Target, the bacillithiol system redox-active protein YtxJ from Bacteroidota: MNWFKLETFSDYNNMVASSNEEGYFAVAVFKHSTRCPVSMMAKLKMSTTWDIDENKLPLYYLDLIKYREISNQIAVDFDVQHESPQLLVIKNNKCVYHASHGLISVSKVKEVLEIKD

Starting design, a 63-residue minibinder: QYDEEQFRRFLQGFVDTVKELKKKGLKEKARKFMEENQKIMEKFFPSGEAREEFREAYEKEAQ

The target site combines helical residues P37, V38, M40, M41, L44, K45, T48, T49 and S107 with loop residues T34, R35, C36, H101 and G102. Below, target residues are marked as such, and all others belong to the binder. Each mutant is compared with the parent sequence, the best design so far. All structures and outcomes here are computed, not measured.

## Mutant 1

Q: In helix 2, F33 rests against target L44, K45 and T48, and F44 against target P37 and M40. What does F33Y+F44I do?

A: The modelled interaction gets weaker, and no reliable pose emerges. The added hydroxyl at 33 or the lost ring at 44 may disturb packing.

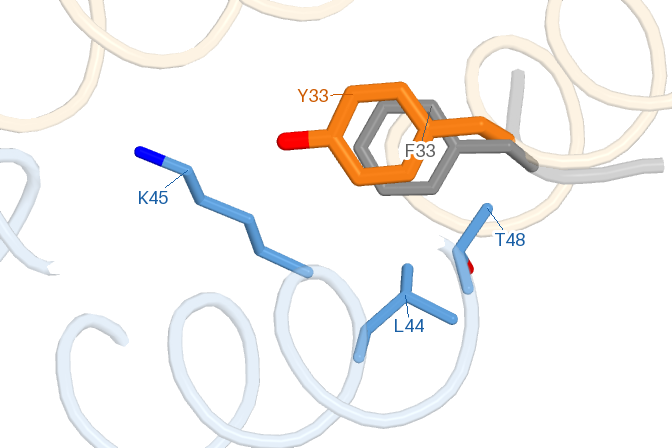
F33Y beside target L44, K45 and T48, with the old side chain gray, the new one orange and target residues blue. Each close-up shows one of several predicted models, with close polar atoms joined by dashes; the description keeps to bonds found in a majority of the models.

## Mutant 2

Q: F10 in helix 1 touches target M41, while I40 in helix 2 meets target P37, M40 and M41. How does F10W+I40L fare?

A: The predicted effect is negative, with the binder's placement uncertain. Both swaps stay hydrophobic, suggesting that shape matters around target M41.

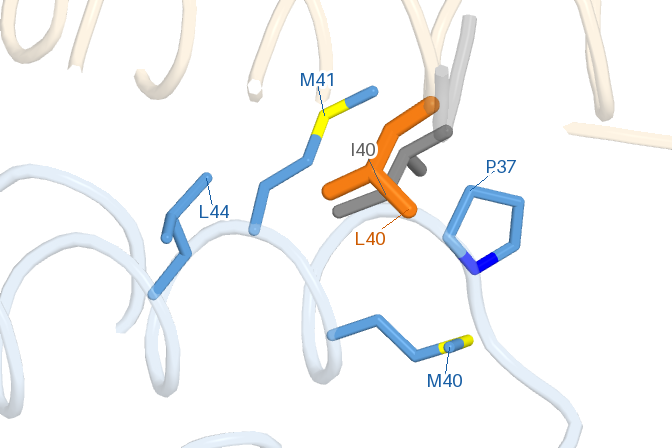
I40L with target P37, M40, M41 and L44.

## Mutant 3

Q: E36 in helix 2 lies against target L44, and F44 covers target P37 and M40. What follows from E36Y+F44R?

A: The modelled interface deteriorates sharply, leaving no dependable contacts to inspect. Arginine's charge may suit the nonpolar patch poorly, though Y36 could also contribute.

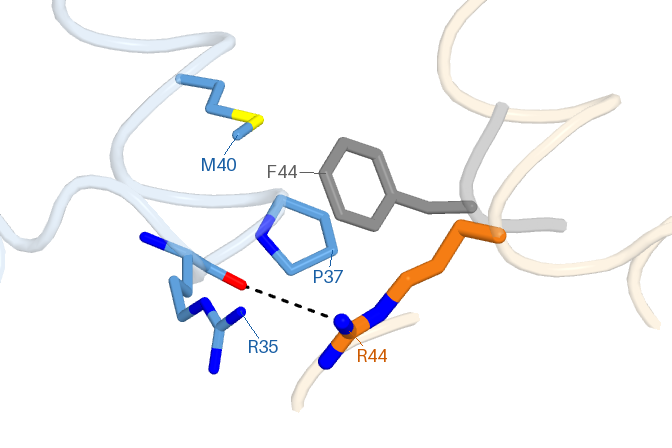
F44R with target R35, P37 and M40.

## Mutant 4

Q: G13 in helix 1 has no steady partner, whereas I40 contacts target P37, M40 and M41. What about G13N+I40E?

A: This pair weakens the modelled interaction. The pose is unresolved, but burying a carboxylate among proline and methionines is a plausible cost.

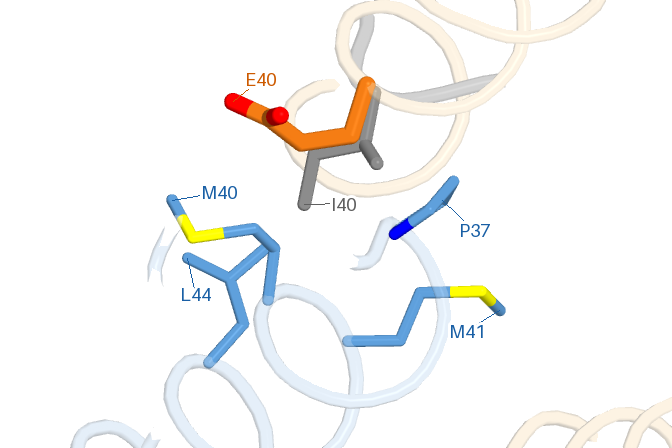
I40E with target P37, M40, M41 and L44.

## Mutant 5

Q: Q1, at the binder's tip, grazes target C36, and F44 sits on target P37 and M40. What does Q1D+F44H do?

A: The predicted effect is about neutral, so the parent sequence stays. D1 has no lasting contact, while H44 keeps both partners, probably because its flat ring can stand in for phenylalanine's.

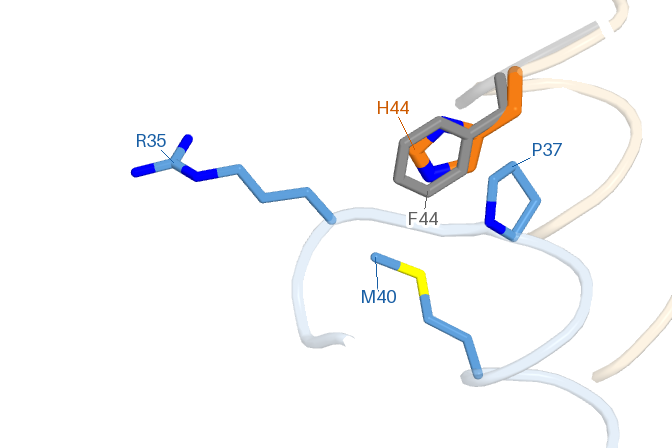
F44H with target R35, P37 and M40.

## Mutant 6

Q: Y2 in the opening loop lacks a steady contact, while F33 meets target L44, K45 and T48. How does Y2F+F33D compare?

A: The modelled interface deteriorates, with no trustworthy pose. Short, charged aspartate probably cannot replace the ring's packing, even with target K45 nearby.

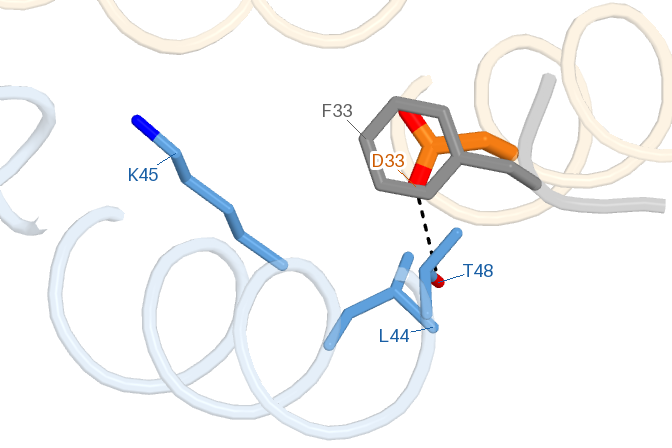
F33D with target L44, K45 and T48.

## Mutant 7

Q: F10 and I40 share target M41, and I40 also reaches target P37 and M40. What happens with F10L+I40W?

A: The modelled interaction weakens, and the binder cannot be placed reliably. Tryptophan may crowd position 40, although its effect cannot be separated from that of F10L.

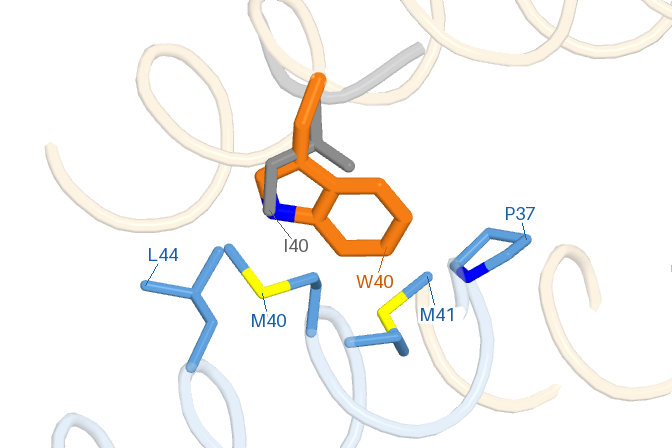
I40W with target P37, M40, M41 and L44.

## Mutant 8

Q: Along helix 1, F10 leans on target M41 and L21 brushes target T48. What comes of F10L+L21K?

A: The predicted effect is strongly negative, and no clear pose explains it. Lysine might unsettle packing between the binder's helices, or leucine might fit poorly at 10.

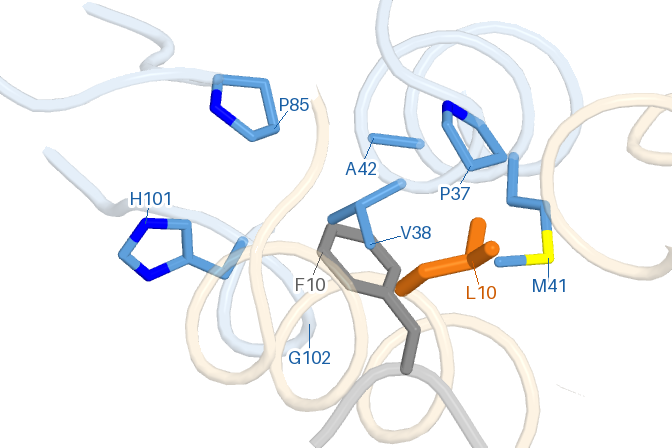
F10L, laid onto the parent's pose, with target P37, V38, M41 and neighbours.

## Mutant 9

Q: L21 only skims target T48, and E36 rests on target L44. How does L21F+E36L fare?

A: The modelled interaction gets weaker, and its geometry is uncertain. Extra hydrophobic surface is apparently not enough, perhaps because the ring crowds position 21 or glutamate better suits a partly exposed edge.

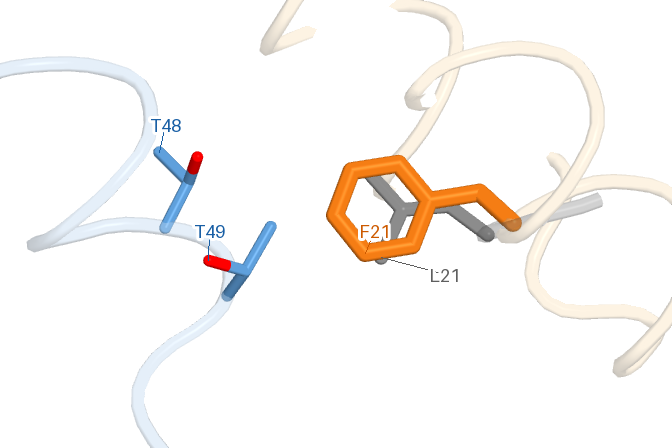
L21F with target T48 and T49.

## Mutant 10

Q: Q1 lightly touches target C36, while K23 in helix 1 has no regular partner. What does Q1D+K23E change?

A: The modelled interaction stays about level, and neither swap is kept. D1 grazes target R35 and C36, and E23 remains unengaged, so both charges probably sit too peripherally to matter.

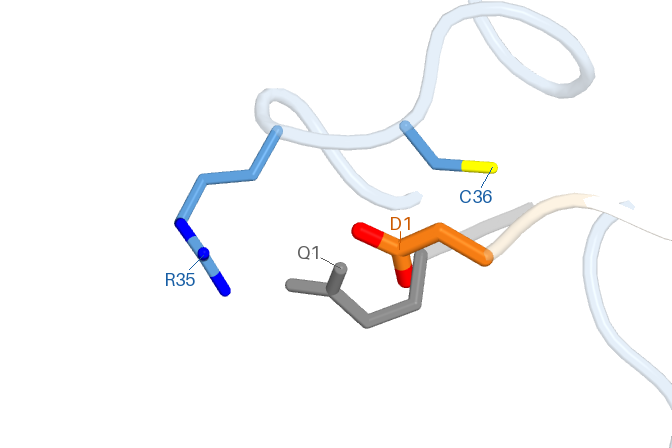
Q1D with target R35 and C36.

## Mutant 11

Q: F10 contacts target M41, and N37 in helix 2 contacts target L44. What results from F10T+N37L?

A: The predicted effect is roughly neutral, leaving the parent sequence in place. T10 and L37 both meet target M41, F44 gains target R35 and C36, and I40 loses target P37. This repacking may offset the missing ring.

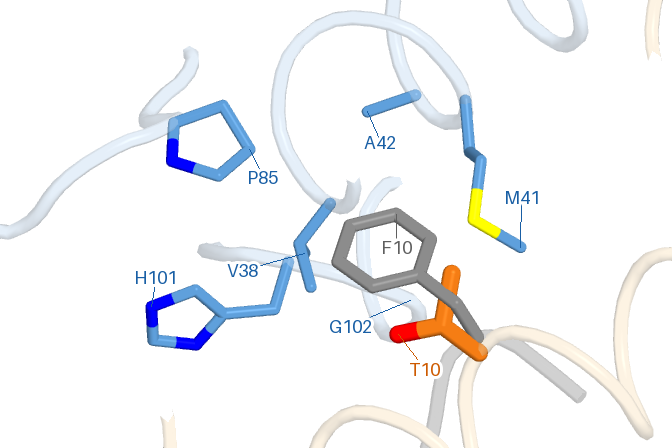
F10T with target V38, M41, H101 and neighbours.

## Mutant 12

Q: L21 just reaches target T48, while F33 lies across target L44, K45 and T48. What about L21M+F33I?

A: The modelled interface deteriorates greatly, without a credible pose. Branched isoleucine may fail to reproduce phenylalanine's flat contact surface, though M21 could share the blame.

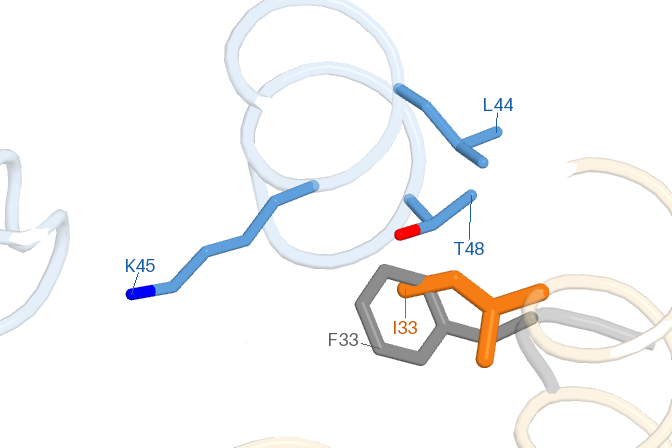
F33I with target L44, K45 and T48.

## Mutant 13

Q: In helix 1, E5 has no steady contact, while Q6 touches target V38 and hydrogen-bonds to target H101. What does E5K+Q6D do?

A: The modelled interaction gets much stronger, and this mutant becomes the parent sequence. K5 has no stable partner and D6 only brushes target P37 and V38, but the binder shifts. R9 now meets target V38 and H101, and F10 gains target P37. K29 in helix 2 loses its hydrogen bond to the backbone of target T48, F33 leaves that same residue, and N37 leaves target L44. The benefit probably comes from the new seating, and neither swap can be credited alone.

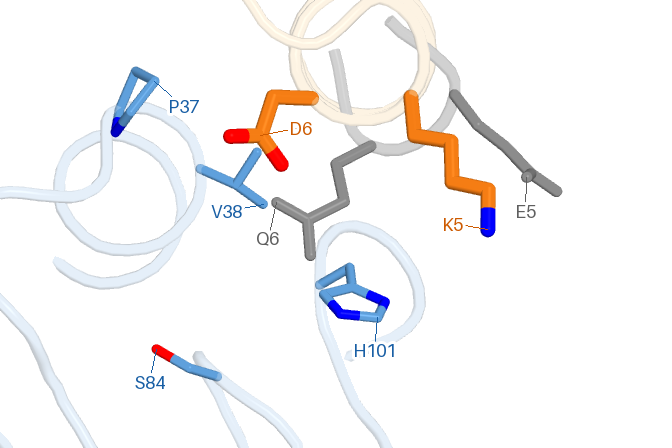
E5K+Q6D with target P37, V38, S84 and H101.

## Mutant 14

Q: L26, in a connecting loop, has no steady target contact, and F44 now covers target R35, P37 and M40. How does L26E+F44Y compare?

A: The predicted effect is strongly negative. E26 stays unengaged, and Y44 keeps only target P37 and M40. R9 loses target V38, F10 loses target P37, and F33 trades target M41 for target T48, while D6 gains target H101 and I40 gains target M41. A charged loop residue or the new hydroxyl may disturb the binder's seating.

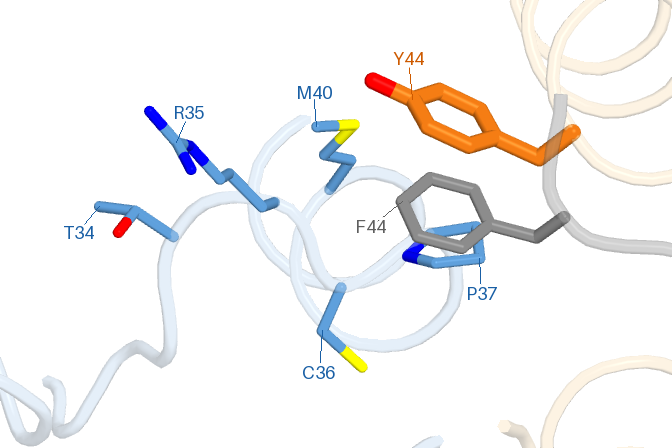
F44Y with target T34, R35, C36, P37 and M40.

## Mutant 15

Q: L21 now presses on target T48, and F33 on target M41, L44 and K45. What follows from L21N+F33W?

A: The modelled interaction becomes far weaker. W33 keeps the same partners, but N21 and K29 lose target T48, T17 loses target K45, and N37 loses target M41. Polar asparagine or the bulkier ring may loosen this end of the interface.

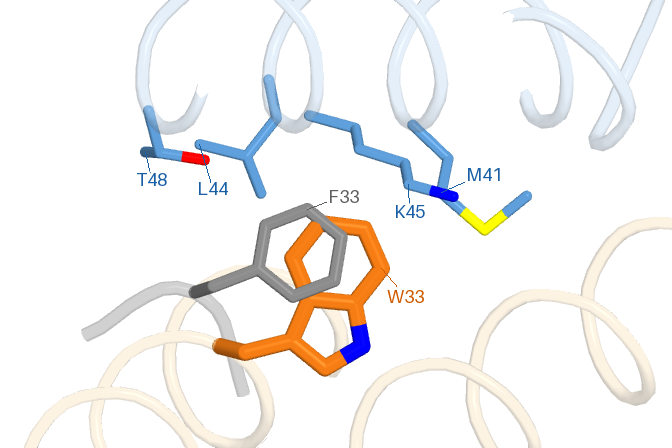
F33W with target M41, L44, K45 and T48.

## Mutant 16

Q: R9 lies against target V38 and H101, hydrogen-bonding to the latter, while E49 in helix 3 has no steady partner. What does R9L+E49K do?

A: The modelled interface improves, and both swaps enter the parent sequence. L9 keeps both partners without the hydrogen bond, I40 gains target L44, and K49 makes no lasting contact. Leucine may cover this spot without the cost of partly burying a charge, although K49 could help indirectly.

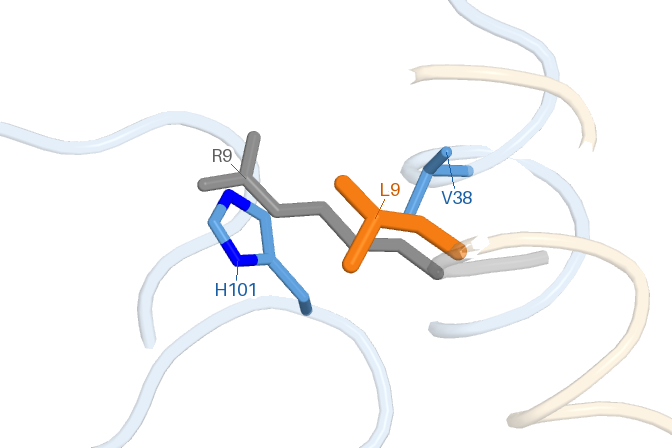
R9L with target V38 and H101.

## Mutant 17

Q: G13 now skims target M41 and G102, and N37 rests on target M41. What happens with G13W+N37L?

A: The modelled interface deteriorates markedly. W13 reaches target A42, K45 and G102, L37 meets target M41 and L44, and I40 gains target M41. However, L9 loses target V38 and H101, and F10 loses target P37. Since N37L appears earlier in a neutral pair, the likelier cause is tryptophan wedging helix 1 away.

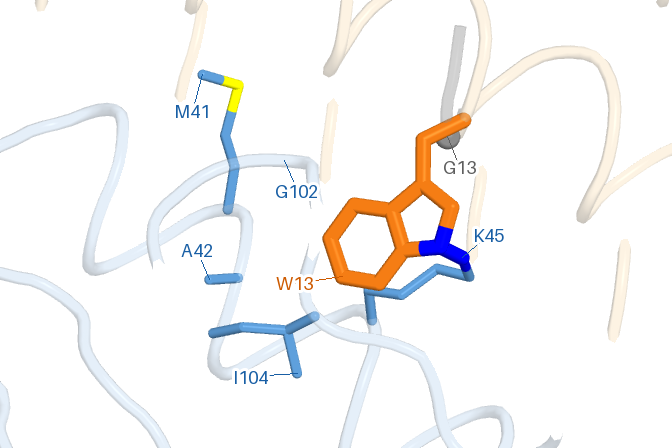
G13W, with the old binder laid onto the new pose, beside target M41, A42, K45, G102 and I104.

## Mutant 18

Q: Q12 in helix 1 has no regular contact, and F44 meets target R35, P37 and M40. How does Q12E+F44Y fare?

A: The modelled interaction is essentially unchanged, and the parent sequence stays. E12 remains unengaged, Y44 keeps only target P37 and M40, and I40 loses target L44. Tyrosine seems tolerable, which points to L26E in mutant 14, although the parent and accompanying swap differ.

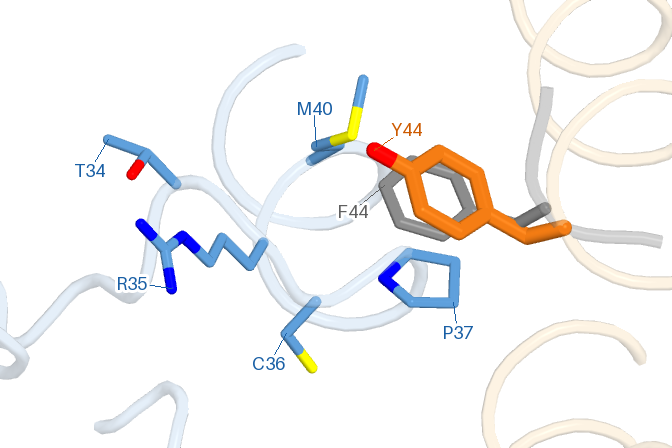
F44Y with target T34, R35, C36, P37 and M40.

## The best design

The best design carries E5K+Q6D+R9L+E49K. Its interface is confidently predicted, and its modelled interaction is much stronger than the starting design's.

Final sequence: QYDEKDFRLFLQGFVDTVKELKKKGLKEKARKFMEENQKIMEKFFPSGKAREEFREAYEKEAQ

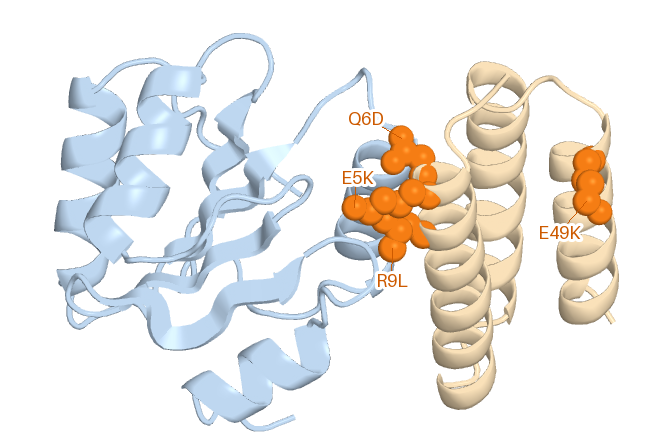
The final complex, with the target pale blue, the binder pale orange and side chains that differ from the start as orange spheres.

## What this target wants

The predictions favor closely fitted, mostly nonpolar packing from two helices. On helix 1, they favor leucine at 9 against target V38 and H101, and F10 against target P37 and M41, in the seating that comes with K5 and D6. T17 meets target K45, while L21 and helix 2's K29 meet target T48.

On helix 2, they favor phenylalanine at 33 across target M41, L44, K45 and T48, and isoleucine at 40 against target P37, M40 and L44. E36 and N37 add packing on target L44 and M41, respectively. Position 44 appears to suit a ring over target P37 and M40, with histidine and tyrosine tolerated, and F45 also covers target P37.

The predictions disfavor charges at 21, 26, 33, 40 or 44, bulk at 13, and reshaped side chains at 33 or 40. Because the swaps come in pairs, each single-position preference remains an inference.